Researcher: The target is a DUF1244 domain-containing protein from Erythrobacteraceae: MTTNAPDALDQLDDAVAAEAFRRLVRHLRHRHDAQNIELMGLAGFCRNCLADWIRDAGFEGDKLAARELIHGMPMDEWKSTRQAPATEEQLARMEASIAKNRVE

The starting design is an 84-residue minibinder: ESAYERVINAAKESLITARSAIENGMYGDIDDMKAFLKYLPKSSAKKAKKEGASEKETAEIKKFAEKEAKELIKLLEEIEKANN

Here is the predicted structure of the unmutated complex.
């Protein structure tokens, strides 16, 4: 966001940002009780979004490779050991949340 | 605005939201977005009944949502396949 005022975040050293990002990813792995569907409902993004963002930033692997990098294990293993089917309430919260992602 | 109009317009908004999320890569887990899209016809029919739409209107809303949801599921699967 540069049209009205500089964003101080743009000044953050890349190495500092990278280490903070790695800490974020590892924390999300640890907090596997926070399901991707719940993150979507809360904030409109989840671990899969982070995987897409590293690809946008230049990660050379495909979509599955990026997801496995972020989750820290094969996606089949994550889905079978860490993830439950979404409930109707979770899906409704996701829908309401991602509607807020749209720029009006 | 009739019950029919309120419910069909809400379904259209849900579909616009889903399409935007799919096209922008902000849909989260594919199975969750598919589940949402598969559930939308049922949830729309339930809402139509609750708001007093006729059985005919409810069936029309459900059929509309089913058709649109199927199209978005196809789009979602294409996007997932293309990015592998």
């Amino acid at each position: 966001m540069t049209t009205n005022a500089p964003d101080a975040l743009d000044q953050l050293d890349d190495a500092v940002a990278a280490e903070a990002f790695r800490r974020l990813v590892r924390h999300l792995r640890h907090r596997h009780d926070a399901q991707n569907i719940e993150l979507m409902g809360l904030a409109g993004f989840c671990r899969n979004c982070l995987a897409d963002w590293i690809r946008d930033a230049g990660f050379e692997g495909d979509k599955l490779a990026a997801r496995e990098l972020i989750h820290g294990m094969p996606m089949d293993e994550w889905k079978s050991t860490r993830q439950a089917p979404a409930t109707e309430e979770q899906l409704a919260r996701m829908e309401a949340s991602i509607a807020k992602n749209r720029v009006e | 605005e009739s019950a029919y109009e309120r419910v069909i317009n809400a379904a259209k908004e849900s579909l616009i939201t889903a399409r935007s999320a799919i096209e922008n890569g902000m849909y989260g887990d594919i199975d969750d977005m598919k589940a949402f899209l598969k559930y939308l016809p049922k949830s729309s029919a339930k809402k139509a009944k609750k708001e007093g739409a006729s059985e005919k209107e409810t069936a029309e809303i459900k059929k509309f949502a089913e058709k649109e949801a199927k199209e978005l599921i196809k789009l979602l699967e294409e996007i997932e396949k293309a990015n592998n």

Where do they meet?

Modeller: The binder's first two helices lie against the target stretch from Glu88 to Arg102. The loop between them reaches target Asn48, Cys49, Trp53, Lys79 and Gln83, while the third helix meets target Lys63 and Arg67. All structures and effects here are computed predictions, untested by experiment. Each mutant is made from, and compared with, the best design so far, called the reference.

Researcher: What does Ile16Ser do in the first helix?

Modeller: Predicted affinity is essentially unchanged. Isoleucine only grazes target Arg102, whereas serine hydrogen-bonds to it. Binder Thr17 loses its own bond to that arginine, so one bond may simply replace another.

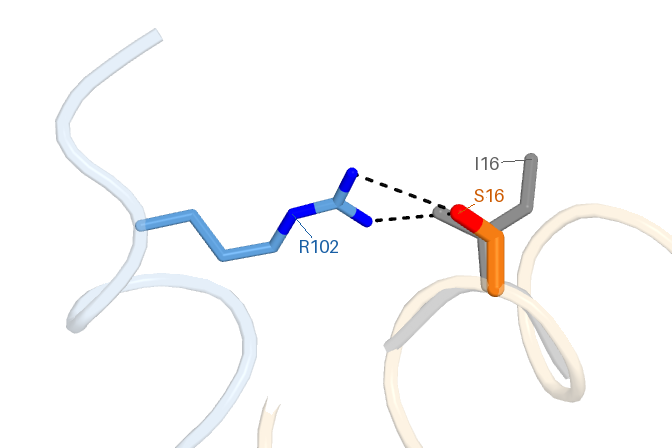
Ile16Ser beside target Arg102, with the old side chain gray, the new one orange and target residues blue. Dashes in these pictures mark polar contacts in a single prediction; the description keeps to bonds found in a majority of the models.

Researcher: And Asp29His, in the loop?

Modeller: It is predicted to destabilize the complex greatly. Aspartate forms a salt bridge with target Lys79 and a hydrogen bond with target Gln83. Histidine cannot be placed reliably, so its contacts are unknown, but losing the negative charge is a plausible cause.

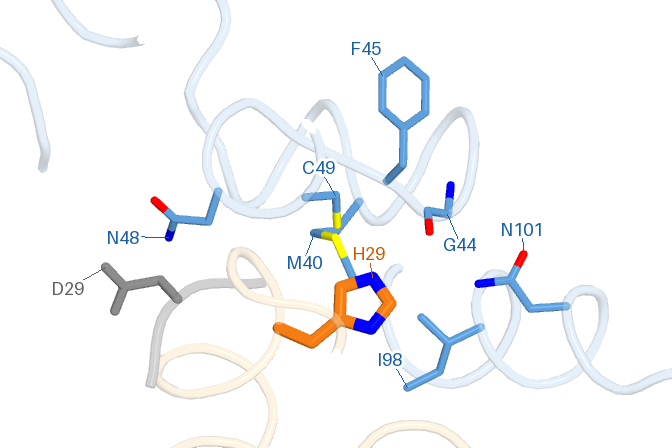
Asp29His laid onto the reference pose, with target residues including Met40, Asn48 and Cys49.

Researcher: How does Met26Ile fare in the same loop?

Modeller: It ranks worse. Methionine rests against target Cys49 and Trp53, while the shorter, branched isoleucine reaches only Cys49. A new salt bridge from binder Lys46 to target Glu88 apparently fails to compensate.

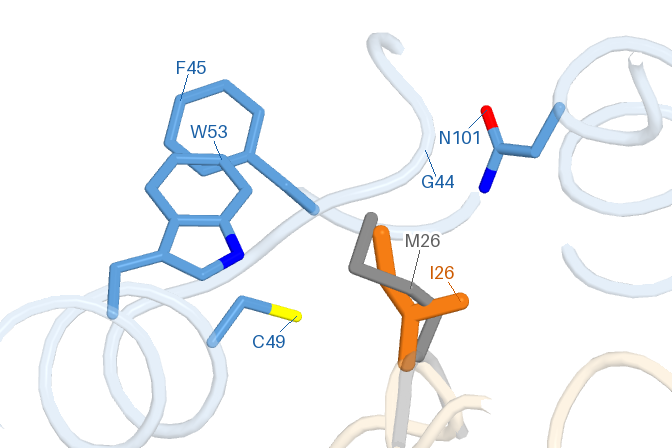
Met26Ile with target residues including Cys49 and Trp53.

Researcher: What about Phe36Leu/Leu40Ile in the second helix?

Modeller: Predicted affinity rises, and this mutant becomes the reference. Leu36 keeps phenylalanine's contacts with target Leu91 and Glu95, though not Met94. Ile40 brushes target Glu95, where leucine had no lasting contact.

Binder Tyr39 trades its hydrogen bond to target Glu88 for packing against target Leu91, binder Lys42 gains a salt bridge to that glutamate, and binder Asn83 stops packing against target Lys63. The helix may settle more comfortably, but neither change can be credited alone.

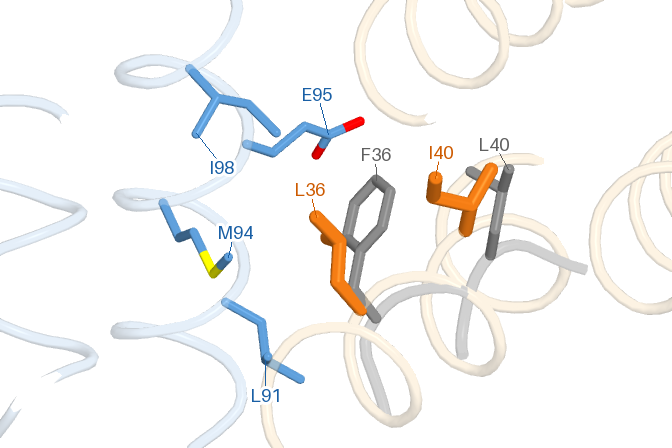
Phe36Leu/Leu40Ile with target Leu91, Met94, Glu95 and Ile98.

Researcher: Back in the first helix, what comes of Thr17Ile?

Modeller: It ranks level with the reference, so threonine stays. Isoleucine still lies against target Ile98 and Ala99 but has no hydroxyl to bond with target Arg102. That bond seems dispensable, or the added nonpolar surface offsets its loss.

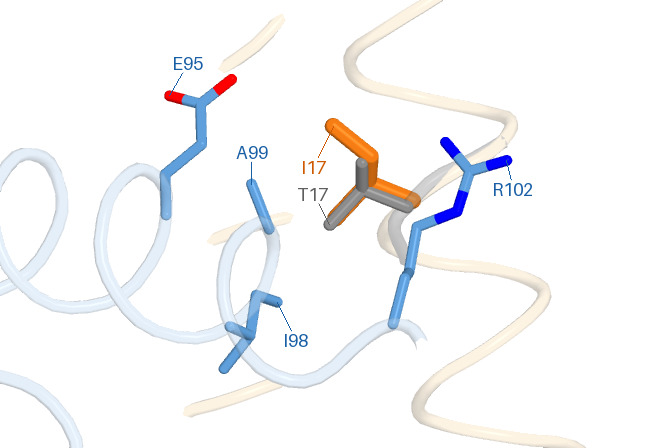
Thr17Ile with target Glu95, Ile98, Ala99 and Arg102.

Researcher: And Ala11Ile, in that helix too?

Modeller: Predicted affinity falls steeply. Neither residue makes a persistent contact with the target, so the contacts offer no explanation. The bulkier side chain might crowd the binder's own fold.

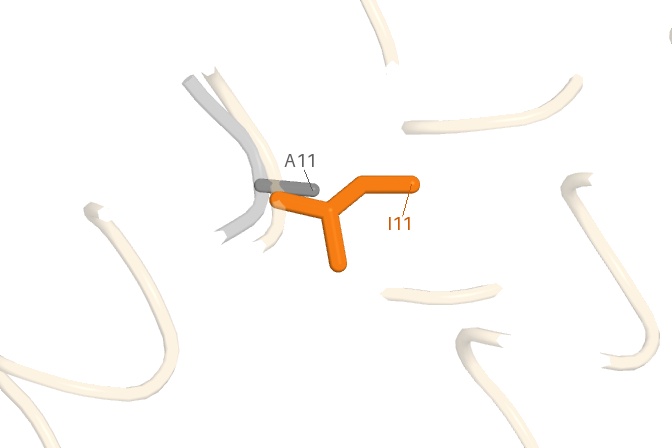
Ala11Ile, with no target residue near enough to draw.

Researcher: What happens with Glu13Asp/Asp32Val?

Modeller: The pair is far inferior by the score. In the first helix, Asp13 preserves the salt bridge to target Arg102. In the second, Val32 still touches target Ile37 and adds Met94. However, binder Gly28 and Asp29 lose their hydrogen bonds to target Asn48 and Gln83. A disturbed loop may be the cost, and either change could be responsible.

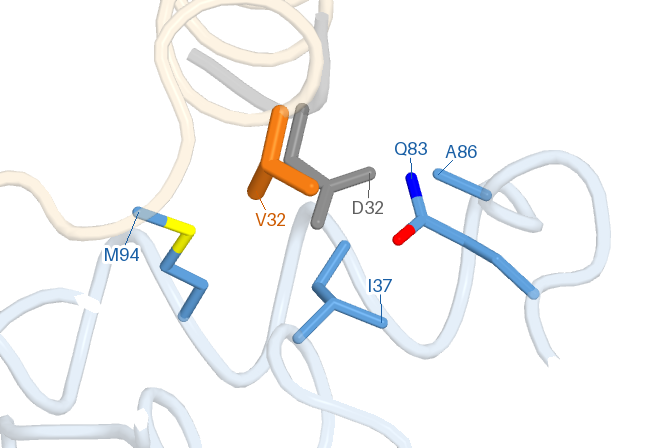
Asp32Val with target Ile37, Gln83, Ala86 and Met94.

Researcher: How about Gly25Tyr/Asp31Tyr?

Modeller: This is predicted to diminish binding sharply. In the loop, Tyr25 skims target Asp52, as glycine did, and also target Lys63. In the second helix, Tyr31 replaces a salt bridge to target Lys79 with packing, and binder Asp29 loses its bridge too. That lysine probably needs negative partners, though the two changes are not separated.

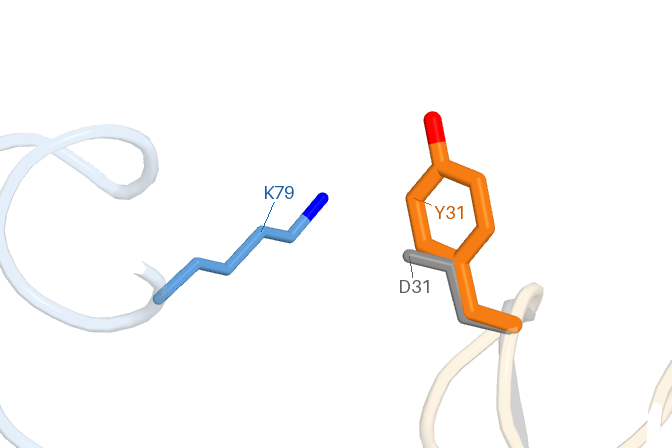
Asp31Tyr beside target Lys79.

Researcher: What does Asp29Tyr give?

Modeller: It ranks far worse. Tyrosine gives up the polar links to target Lys79 and Gln83 and lies against target Met40 and Met94. Binder Asp32 also reaches that Met94, but binder Met26 leaves target Cys49 and Trp53. Together with the histidine result, this suggests the position needs a small acidic side chain.

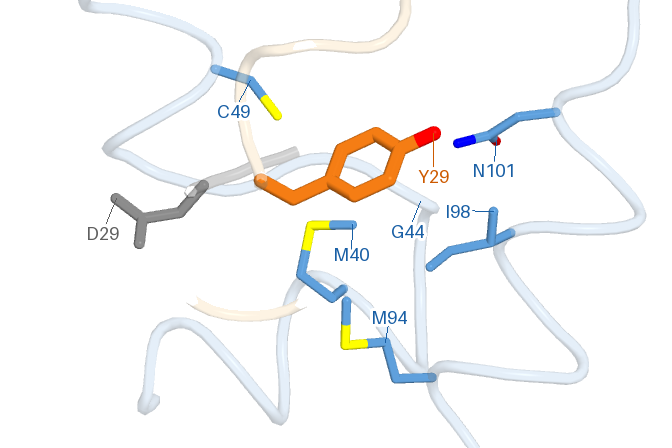
Asp29Tyr, with the old binder laid onto the new pose, near target Met40 and Met94.

Researcher: And Ala21Tyr in the first helix?

Modeller: It is predicted to destabilize the complex. Alanine hardly reaches target Ile98, while tyrosine presses against it and hydrogen-bonds to target Asn101. The binder loop also gains contacts with target Lys63 and Arg67. Yet binder Met26 loses both its partners and binder Thr17 leaves target Ala99, which may outweigh those gains.

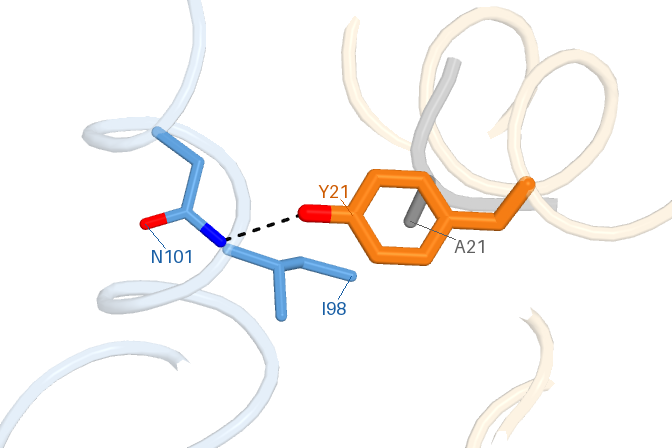
Ala21Tyr with target Ile98 and Asn101.

Researcher: In the third helix, what does Ala82Asp do?

Modeller: Predicted affinity holds steady, and the reference stands. Alanine's faint contact with target Lys63 disappears, and aspartate finds no stable partner, although binder Asn83 regains its packing against that lysine.

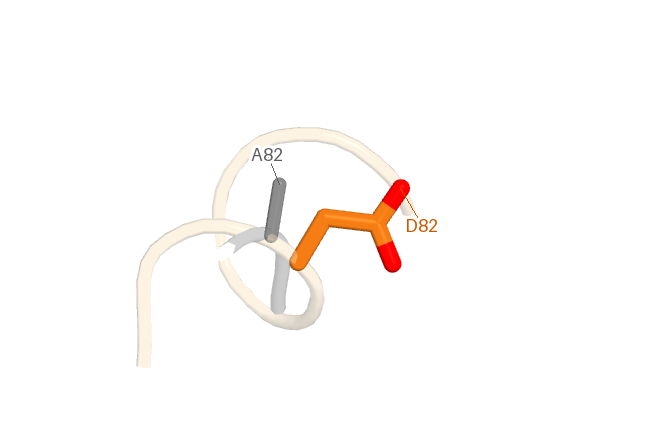
Ala82Asp, with no target residue close enough to show.

Researcher: What about Ile16Lys?

Modeller: The score is about the same. In place of isoleucine's glancing contact, lysine puts a positive charge near target Arg102. Its flexible side chain may limit the repulsion. With serine also tolerated, this position looks peripheral.

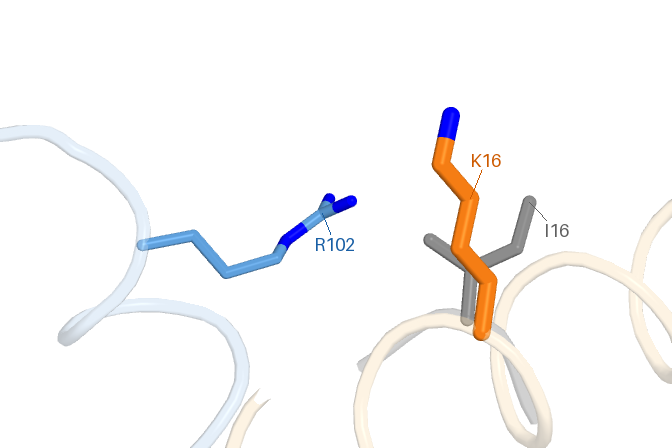
Ile16Lys beside target Arg102.

Researcher: How does Met26Trp/Met33Leu compare?

Modeller: It is predicted to diminish binding greatly. Trp26 sits against target Asn101 and Arg102 instead of Cys49 and Trp53. In the second helix, Leu33 loses methionine's light touch on target Met94 and Ile98. Binder Thr17 drops its bond to target Arg102, while binder Glu80 gains a bridge to target Lys63. Tryptophan may be too bulky for methionine's site, but Leu33 could contribute.

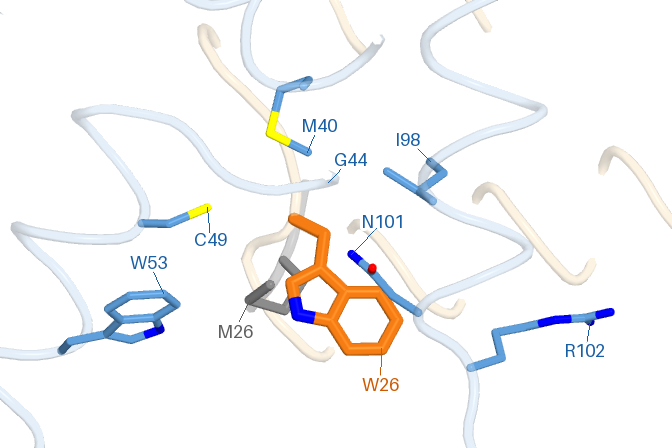
Met26Trp with target residues including Cys49, Trp53, Asn101 and Arg102.

Researcher: And Gly28Gln/Asn84Glu?

Modeller: Predicted affinity falls a long way. Gln28 retains the loop's backbone bond to target Asn48, adds one to target Arg67 and touches target Met40. At the binder's end, Glu84 loses asparagine's marginal contacts with target Arg55 and Lys63. The second helix gains contacts, but binder Glu13 and Thr17 lose their links to target Arg102. Replacing glycine may strain the loop and shift the binder, though its role is not isolated.

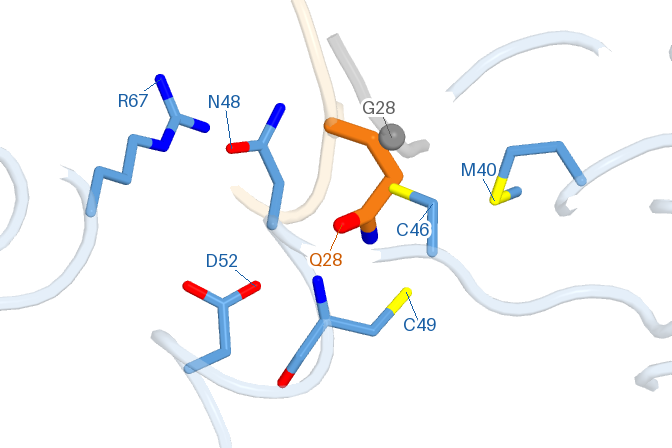
Gly28Gln with target residues including Met40, Asn48 and Arg67.

Researcher: What comes of Thr17Ser?

Modeller: It is predicted to boost binding and becomes the reference. Serine keeps threonine's packing against target Ile98 and Ala99 and its hydrogen bond to target Arg102. Binder Ser14 now nestles against target Glu95, and binder Tyr39 against target Ala92. Dropping a methyl while keeping the hydroxyl may allow a closer fit. Size alone cannot explain it, since isoleucine is tolerated.

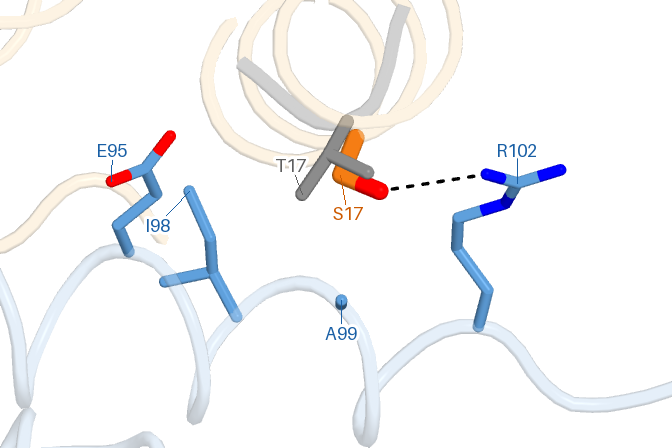
Thr17Ser with target Glu95, Ile98, Ala99 and Arg102.

Researcher: What about Asp31Gln/Glu80Trp?

Modeller: This mutant is inferior by the score. Neutral Gln31 loses the salt bridge to target Lys79. In the third helix, Trp80 merely grazes target Arg67, which glutamate had bridged. Binder Ser43 gains a hydrogen bond to target Glu95, probably too little to replace the charge pairs.

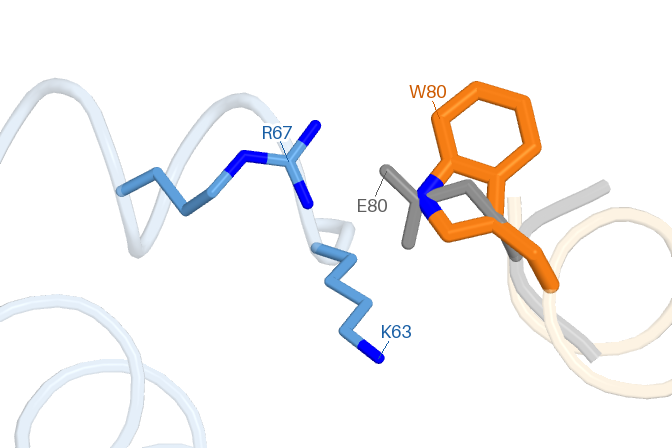
Glu80Trp with target Lys63 and Arg67.

Researcher: And Tyr39Arg/Glu80Ala?

Modeller: It ranks worse. Arg39 keeps tyrosine's packing against target Glu88, Leu91 and Ala92 and adds salt bridges to target Glu88 and Glu95. But Ala80 loses the bridge to target Arg67, binder Asp31 loses its bridge to target Lys79, and binder Leu36 leaves target Leu91. The previous mutant lacks the same bridges, which suggests they matter and leaves arginine's own effect unresolved.

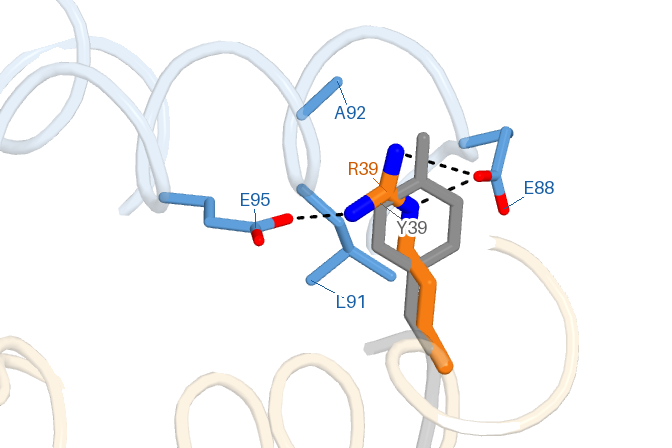
Tyr39Arg with target Glu88, Leu91, Ala92 and Glu95.

Researcher: What does Ile8Met do in the first helix?

Modeller: Predicted binding is much the same, so isoleucine stays. Neither side chain engages the target steadily, and the binder seems to accept either hydrophobic residue.

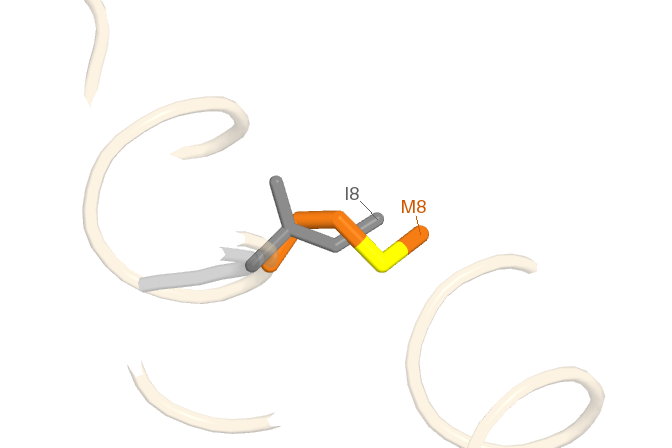
Ile8Met, with no target residue within drawing range.

Researcher: Which design is best overall?

Modeller: The one carrying Thr17Ser/Phe36Leu/Leu40Ile, which ranks far better than the start and has a confidently predicted interface: ESAYERVINAAKESLISARSAIENGMYGDIDDMKALLKYIPKSSAKKAKKEGASEKETAEIKKFAEKEAKELIKLLEEIEKANN

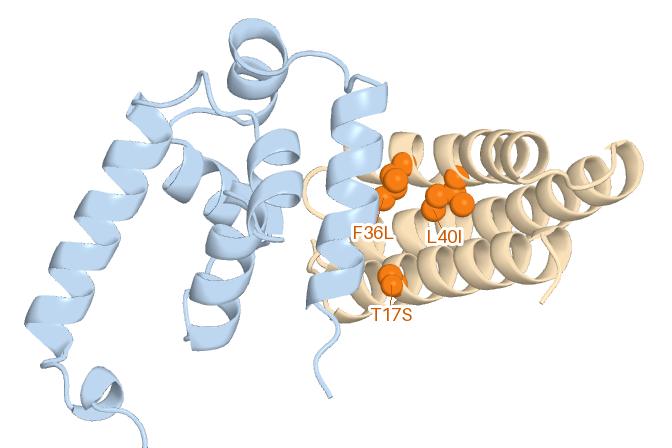
The final complex, with the target pale blue, the binder pale orange and the Thr17Ser/Phe36Leu/Leu40Ile side chains as orange spheres.

Researcher: So what does this target want from a binder?

Modeller: The predictions favor acidic side chains facing its basic ones: binder Asp29 and Asp31 at target Lys79, binder Glu80 at target Arg67, and binder Glu13 at target Arg102. In the loop, they favor a long, flexible Met26 against target Cys49 and Trp53, and probably glycine at 28.

Along the target helix from Glu88 to Ala99, they favor a small hydroxyl residue at binder position 17 and the aliphatic pair Leu36 and Ile40, with binder Tyr39 supplying packing and binder Lys42 pairing with target Glu88. Binder positions 8, 16 and 82 tolerate the changes tried.

They disfavor bulk at binder Ala11 and Ala21, rings in place of binder Asp29, and added packing that comes at the expense of the loop's existing contacts.